Student: The target is a DUF3126 family protein from Alphaproteobacteria: MLHHLCRRTTKRDEQVKPEEIKKLDAYLKRTFSSTDLSVRALPKQGDTAEVYKGDEFIGTLSKDTEEGELSYHLTVTILDIDLE

The starting antibody Fv, its residues marked HC or LC and numbered sequentially along each chain, is: VH: QVQLVESGGGVVRPGRSLRLSCAASGFTLGDYPMNWVRQAPGKGLEWVAYIAKNGGTKYYRDSVKGRFTISRDDSKNTLYLQMNSLRTEDTAVYYCARLFYKRKSPDEMIFGLDVWGLGTTVTVSS VL: DIVMTQSPLSLSVTPGEPASISCRSSQSLLSSKGHTYLDWYLQKPGHSPQLLIYLASNRFSGVPDRFSGSGSGTEYTLKISRVEAEDVGVYYCMQSLQKPYTFGQGTKLEIK

Structure prediction before any mutation:
Amino acid sequence: MLHHLCRRTTKRDEQVKPEEIKKLDAYLKRTFSSTDLSVRALPKQGDTAEVYKGDEFIGTLSKDTEEGELSYHLTVTILDIDLE
Amino acid sequence: QVQLVESGGGVVRPGRSLRLSCAASGFTLGDYPMNWVRQAPGKGLEWVAYIAKNGGTKYYRDSVKGRFTISRDDSKNTLYLQMNSLRTEDTAVYYCARLFYKRKSPDEMIFGLDVWGLGTTVTVSS
Amino acid sequence: DIVMTQSPLSLSVTPGEPASISCRSSQSLLSSKGHTYLDWYLQKPGHSPQLLIYLASNRFSGVPDRFSGSGSGTEYTLKISRVEAEDVGVYYCMQSLQKPYTFGQGTKLEIK
Repeated sequence: MLHHLCRRTTKRDEQVKPEEIKKLDAYLKRTFSSTDLSVRALPKQGDTAEVYKGDEFIGTLSKDTEEGELSYHLTVTILDIDLE
Repeated sequence: QVQLVESGGGVVRPGRSLRLSCAASGFTLGDYPMNWVRQAPGKGLEWVAYIAKNGGTKYYRDSVKGRFTISRDDSKNTLYLQMNSLRTEDTAVYYCARLFYKRKSPDEMIFGLDVWGLGTTVTVSS
Repeated sequence: DIVMTQSPLSLSVTPGEPASISCRSSQSLLSSKGHTYLDWYLQKPGHSPQLLIYLASNRFSGVPDRFSGSGSGTEYTLKISRVEAEDVGVYYCMQSLQKPYTFGQGTKLEIK
């Protein structure tokens, strides 16, 4: 039941590391031509980072290590007031 | 440092028109939804009109629909309320107010009329 | 239109004592995203309104912590834990869930 199943549960592989934060930050700034976008780590809750424009929260970056390929998903919630 | 100042109020007869102005300083007016709110003498606050940021969608209370037009001129950083076919029940102090909306975190948001002007008085009487 | 009903409409309080103002909405102010669009404003004598509480329970910047907002659904309360002389004025609740935005009738707070 439990004796040999623990090997695969490492949280370290799923965490967004400091060097990844730097690369994602640079990528977003470059791709969106915006120097005030930033990527911020979440302490302890590690497979997600947050994206800000200045002090405003924009969305989340979720790290995806499934299928042997590393990728990141940017999720932005858009409210009706954002579209008026 | 952030300030709103209304002008253009006055005394007019029913059926006439007035245009109110609301000059913004310390912030870019087009970045925020803007509102007009009025207060009849001795009465409570009554929302009148709303314009979305960048001059998009507009909303009006039913009693002013078709008579009042909210607009903005971003080059002058100024909000307007064109009031046509004025009635005695439009008599009030008119305030402009900024809607401040900002998401601070996934779970935290600021949302409210955080800056109000000083008000301008409109009197509609025979 | 969402009707906002305040009680009491007038309140006389000894300095240092608590005050409580109620606001009822004709329908829920809760959005699908879990935000409750209910604000509280204070209009001091001779002044423009000022924001006190937003989204039912959040104090706006610079508002003393003796002010607190609570409630959900259709019933909301503004509490002042210890009333001070500077708290005199008319308090309004407002819903901002949908247009037209609507205010309660106001509650005049006086010092006795």

All structures and binding effects here are computed predictions, not measurements.

HC R103 pairs backbones with target F57, rests against it, hydrogen-bonds to the T77 backbone and salt-bridges D82. Should I worry that HC R103→W might wreck binding?

Tutor: Binding is predicted to worsen. Tryptophan keeps the F57 contacts and reaches L79, but loses the bonds to T77 and D82. HC K53 picks up D82, apparently without compensating.

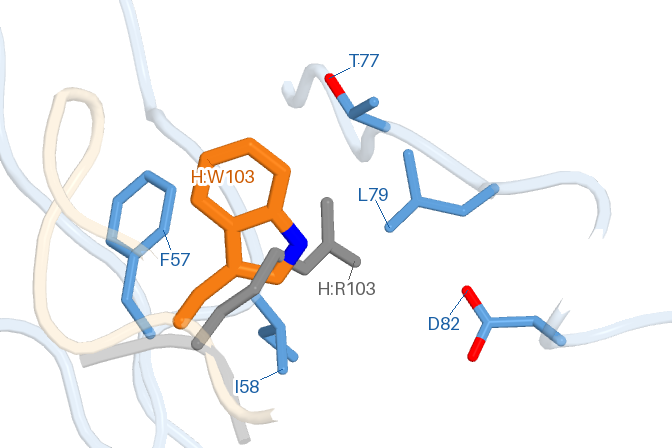
HC R103→W, with the old side chain gray, the new one orange, and target residues including F57, T77 and D82 blue. These views use one predicted model apiece and draw its polar contacts as dashes; the description keeps to bonds found in a majority of the models.

Student: Would I regret ordering HC R103→F, replacing that same arginine?

Tutor: Probably; predicted binding gets worse. The ring lies against target F57, T77 and L79, but both hydrogen bonds and the salt bridge disappear. Nonpolar contact seems a poor substitute.

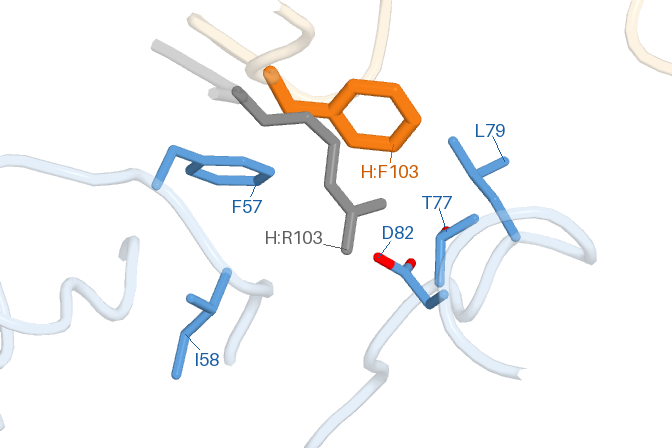
HC R103→F beside target F57, T77, L79 and D82.

Student: Which way does binding move with HC R103→K?

Tutor: Neither way, in the predictions. Lysine preserves the bonds to target F57, T77 and D82, suggesting that a long, positive side chain suffices. The starting design remains the parent.

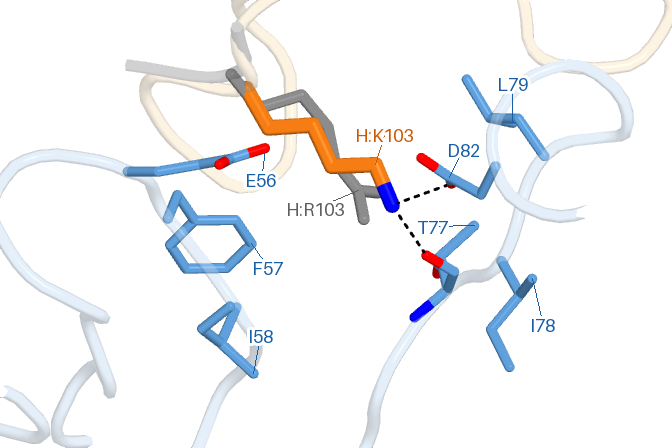
HC R103→K beside target F57, T77, L79 and D82.

Student: HC A52 rests against target E84, which HC T57 only grazes. Is HC A52→R + HC T57→H likely to be stickier?

Tutor: No, it is predicted to be less sticky. The arginine salt-bridges target D80 and E84, while the histidine finds no lasting contact. These contacts don't explain the decline.

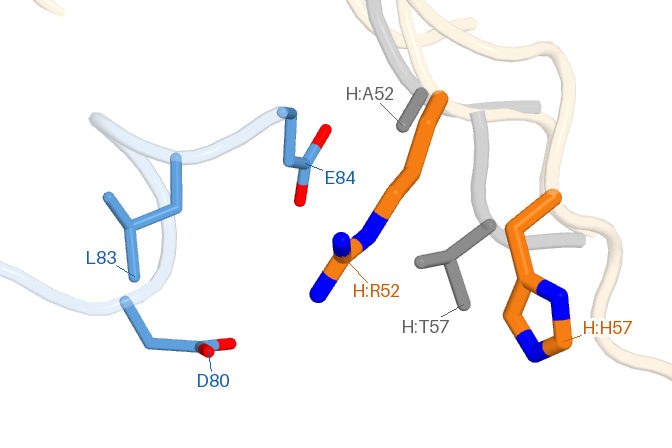
HC A52→R + HC T57→H near target D80 and E84.

Student: HC P106 touches target E50 and F57. Does HC P106→Y help, hurt or do neither?

Tutor: It helps predicted binding, and this mutant becomes the parent. Tyrosine keeps F57 and reaches target L42, while its backbone hydrogen-bonds to E50. The larger ring probably covers that nonpolar patch better.

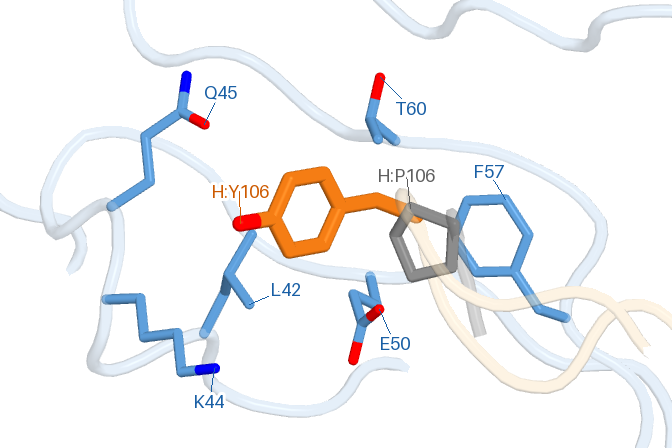
HC P106→Y with target L42, E50 and F57.

Student: HC Y101 touches target L79, I81 and D82, hydrogen-bonding to the last, and HC K102 salt-bridges D55. How would you characterise HC Y101→R + HC K102→H?

Tutor: Impaired binding is predicted. Arginine salt-bridges target E56 and D82, and histidine touches E56 and bonds to the D55 backbone. Losing the aromatic packing and the D55 bridge may outweigh those gains.

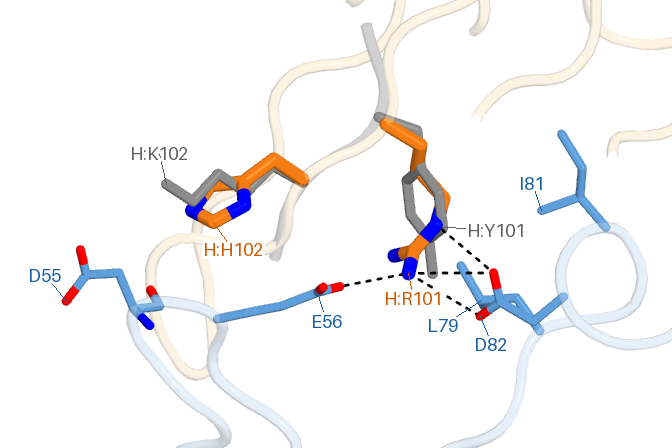
HC Y101→R + HC K102→H among target D55, E56, I81 and D82.

Student: HC R103 still holds target F57, T77 and D82, while HC S105 skims E50, Y52 and F57. Should HC R103→W + HC S105→H worry me?

Tutor: Yes, binding is expected to weaken. Histidine gains a hydrogen bond to target E50, but tryptophan merely leans on F57 and L79. The missing arginine bonds are a plausible cause, as with tryptophan alone.

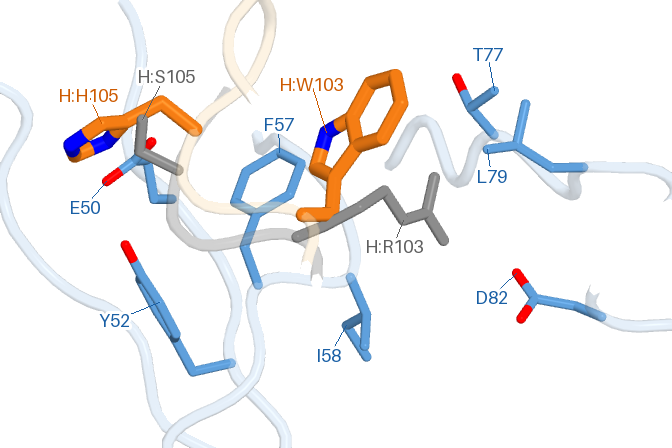
HC R103→W + HC S105→H near target E50, F57 and D82.

Student: HC T57 now rests on target E84. Would I regret replacing it and that same arginine, with HC T57→R + HC R103→H?

Tutor: Probably; computed binding is far worse. HC R57 salt-bridges target D80, and HC H103 keeps F57 but loses T77 and D82. That loss fits the earlier mutants, though neither change is isolated.

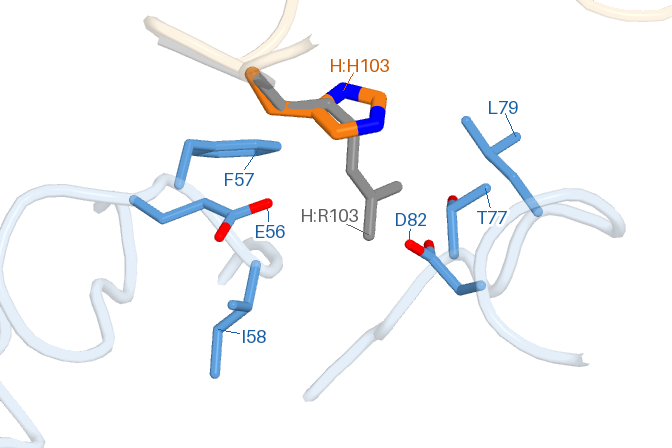
HC R103→H beside target F57, T77 and D82.

Student: HC S105 skims the target, while HC Y106 covers L42 and F57. Which direction for HC S105→T + HC Y106→H?

Tutor: No clear shift is predicted, so the parent stays. Threonine remains peripheral, and histidine keeps the tyrosine's contacts while adding a hydrogen bond to target E50. Another flat ring can apparently serve here.

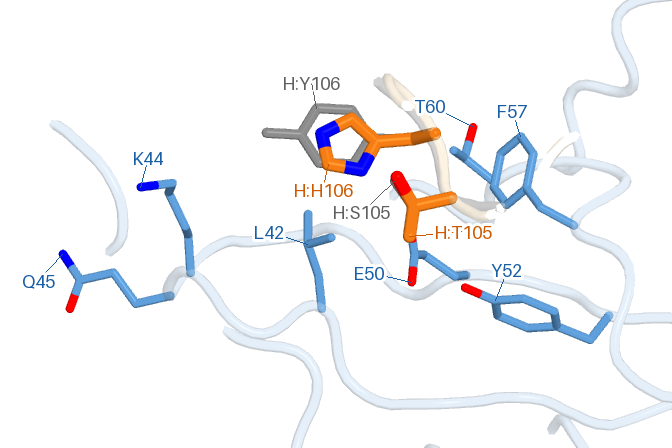
HC S105→T + HC Y106→H with target L42, E50, Y52 and F57.

Student: Given the serine's faint contact with target E50, Y52 and F57, is HC S105→D likely to be stickier?

Tutor: No, it is predicted to be far less sticky. No reliable bound arrangement emerges, so there are no contacts to interpret. Repulsion from the negative E50 is one possibility.

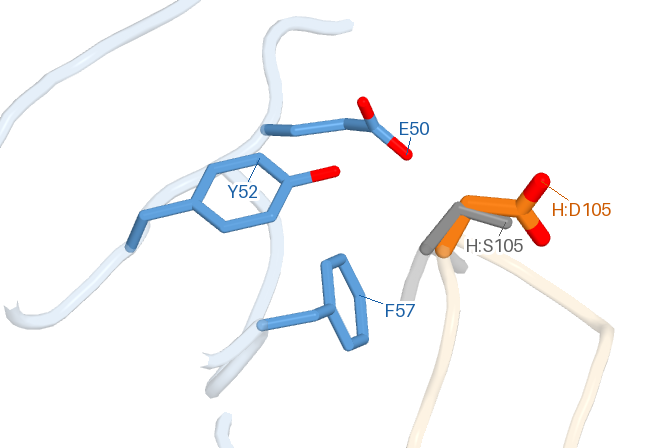
HC S105→D near target E50, Y52 and F57.

Student: LC K33 touches target T77 and L79, and HC R103 bonds to F57, T77 and D82. How do you rate HC R103→K + LC K33→Q?

Tutor: It helps, by prediction, and both changes enter the parent. Lysine keeps the arginine's bonds and adds L79, while glutamine still touches T77 and L79. An uncharged neighbour may suit that leucine better. HC R103→K alone looks neutral, which hints at the LC change, but that comparison uses an earlier parent.

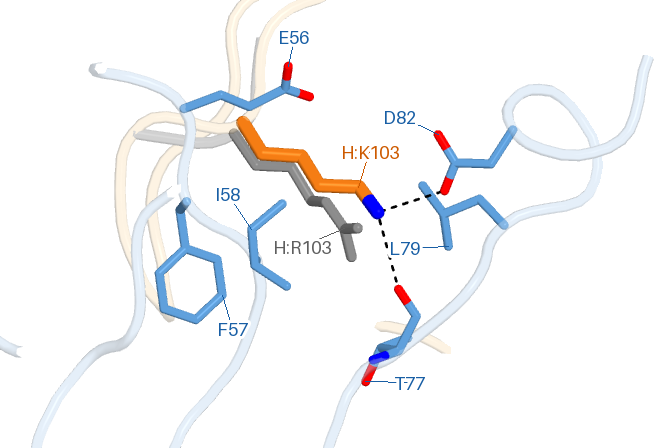
HC R103→K among target F57, T77, L79 and D82.

Student: HC Y50 lies against target E84 and hydrogen-bonds to it, and HC L99 grazes I81. What is the outcome of HC Y50→M + HC L99→H?

Tutor: Greatly impaired binding is predicted. Methionine hardly reaches E84, and histidine only brushes I81. Losing the tyrosine's hydrogen bond probably matters, though a polar replacement for leucine could also unsettle the loop.

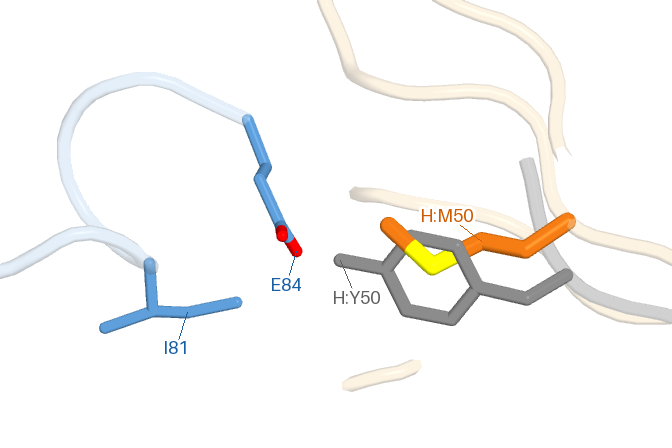
HC Y50→M near target I81 and E84.

Student: With HC Y50 on target E84 and HC Y106 on L42, F57 and E50, should I fear HC Y50→L + HC Y106→G?

Tutor: Yes, predicted binding worsens sharply. The complex is too uncertain to assign contacts, but removing both rings plausibly weakens two separate anchors.

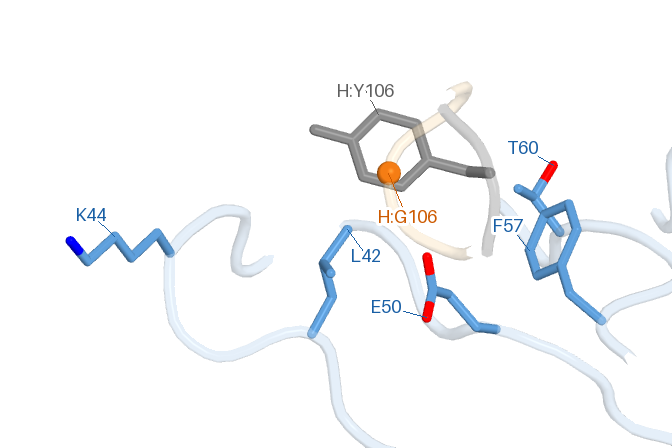
HC Y106→G with target L42, E50 and F57.

Student: HC K103 bonds to target F57, T77 and D82, while HC S105 makes only glancing contact. Would I regret HC K103→I + HC S105→M?

Tutor: Probably; modelled binding is much worse. Isoleucine touches F57, T77 and L79, and methionine reaches L42, E50 and F57. The lysine's polar bonds vanish, along with HC K102's bridge to target D55, and the added packing seems unable to replace them.

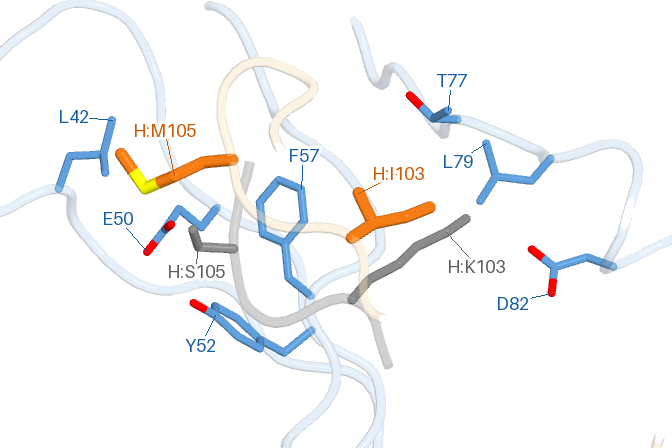
HC K103→I + HC S105→M among target L42, E50, F57 and D82.

Student: LC Q33 rests on target T77 and L79, and HC S105 sits near E50. Where does HC S105→D + LC Q33→Y take binding?

Tutor: Steeply downward, in the predictions. Tyrosine keeps the glutamine's partners, but aspartate puts a negative charge close to E50. Repulsion would fit both mutants carrying this aspartate, leaving the tyrosine's own effect unknown.

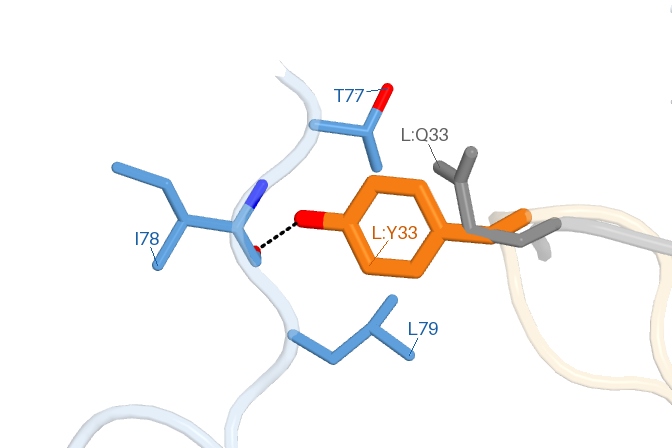
LC Q33→Y beside target T77, I78 and L79.

Student: HC P33 scarcely reaches target I81, and HC K102 salt-bridges D55. Is HC P33→I + HC K102→M likely to be stickier?

Tutor: Yes, it is predicted to be stickier and becomes the parent. Isoleucine settles against I81, while methionine lies along D55 and E56 without the salt bridge. Fuller nonpolar contact with I81 may explain the gain, but neither change can take sole credit.

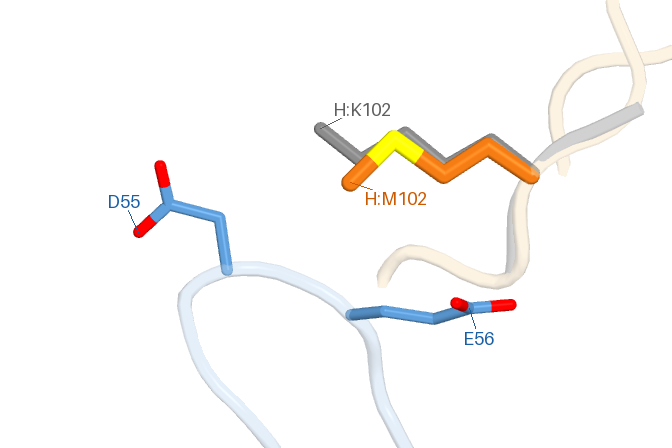
HC K102→M beside target D55 and E56.

Student: HC Y101 touches target I81 and hydrogen-bonds to D82, and HC M109 brushes L79. Is HC Y101→Q + HC M109→G helpful, harmful or neutral?

Tutor: Very harmful to predicted binding. Without a dependable structure, the reason is a guess: glutamine lacks the ring that covers I81, and glycine may loosen the loop.

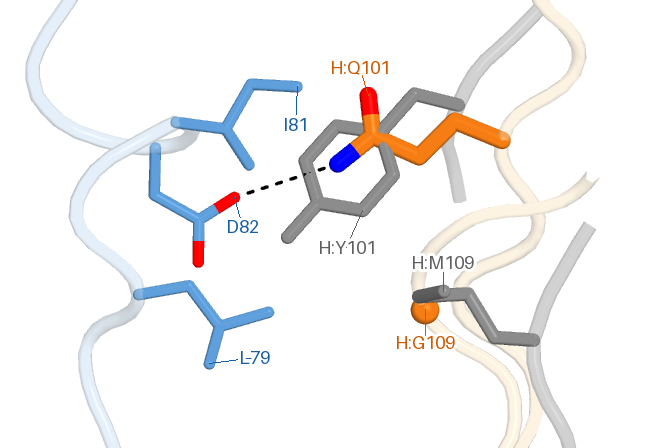
HC Y101→Q + HC M109→G near target L79, I81 and D82.

Student: HC N54 touches target E84, and LC Q33 touches T77 and L79. How would you describe HC N54→H + LC Q33→N?

Tutor: Predicted binding is essentially unchanged, so the parent stays. Histidine makes no persistent contact, and the shorter asparagine just grazes L79. The lost contacts seem to contribute little.

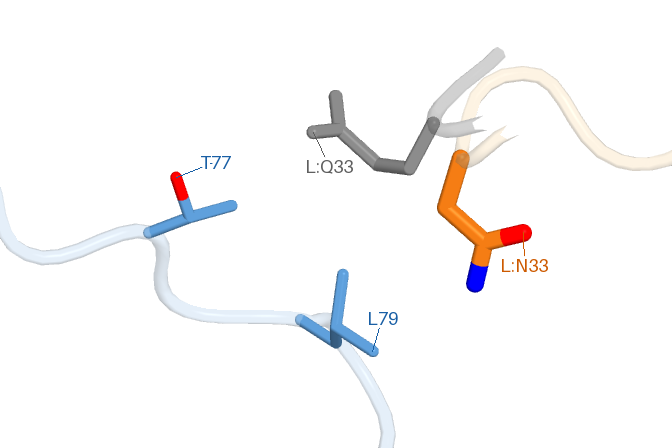
LC Q33→N near target T77 and L79.

Student: Which design is best overall?

Tutor: The one carrying HC P33→I + HC K102→M + HC R103→K + HC P106→Y + LC K33→Q. It is predicted to bind far better than the start, with a confidently modelled interface. Its sequence is: VH: QVQLVESGGGVVRPGRSLRLSCAASGFTLGDYIMNWVRQAPGKGLEWVAYIAKNGGTKYYRDSVKGRFTISRDDSKNTLYLQMNSLRTEDTAVYYCARLFYMKKSYDEMIFGLDVWGLGTTVTVSS VL: DIVMTQSPLSLSVTPGEPASISCRSSQSLLSSQGHTYLDWYLQKPGHSPQLLIYLASNRFSGVPDRFSGSGSGTEYTLKISRVEAEDVGVYYCMQSLQKPYTFGQGTKLEIK

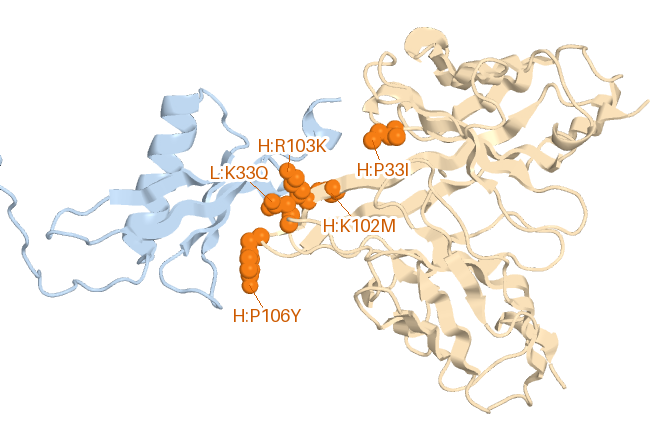
The final complex, with the target pale blue, the binder pale orange and side chains that differ from the start as orange spheres.

Student: What does this target want from a binder?

Tutor: The predictions favor lysine or arginine at HC 103, pairing backbones with target F57 while reaching the T77 backbone and D82. They favor a ring at HC 106 over L42 and F57. Tyrosines at HC 50, against E84, and HC 101, against I81 and D82, look worth keeping, although each is only replaced alongside another change.

Paired changes also support isoleucine at HC 33, joining HC F111 on target I81, methionine at HC 102 along D55 and E56, and a neutral amide at LC 33 near L79. HC 105 fares best small and uncharged.

The predictions disfavor aspartate there, next to target E50, and aromatic or purely nonpolar side chains at HC 103. Although this site is acidic, new salt bridges do not guarantee better predicted binding; positive charge seems useful when it fits the position and preserves the surrounding packing.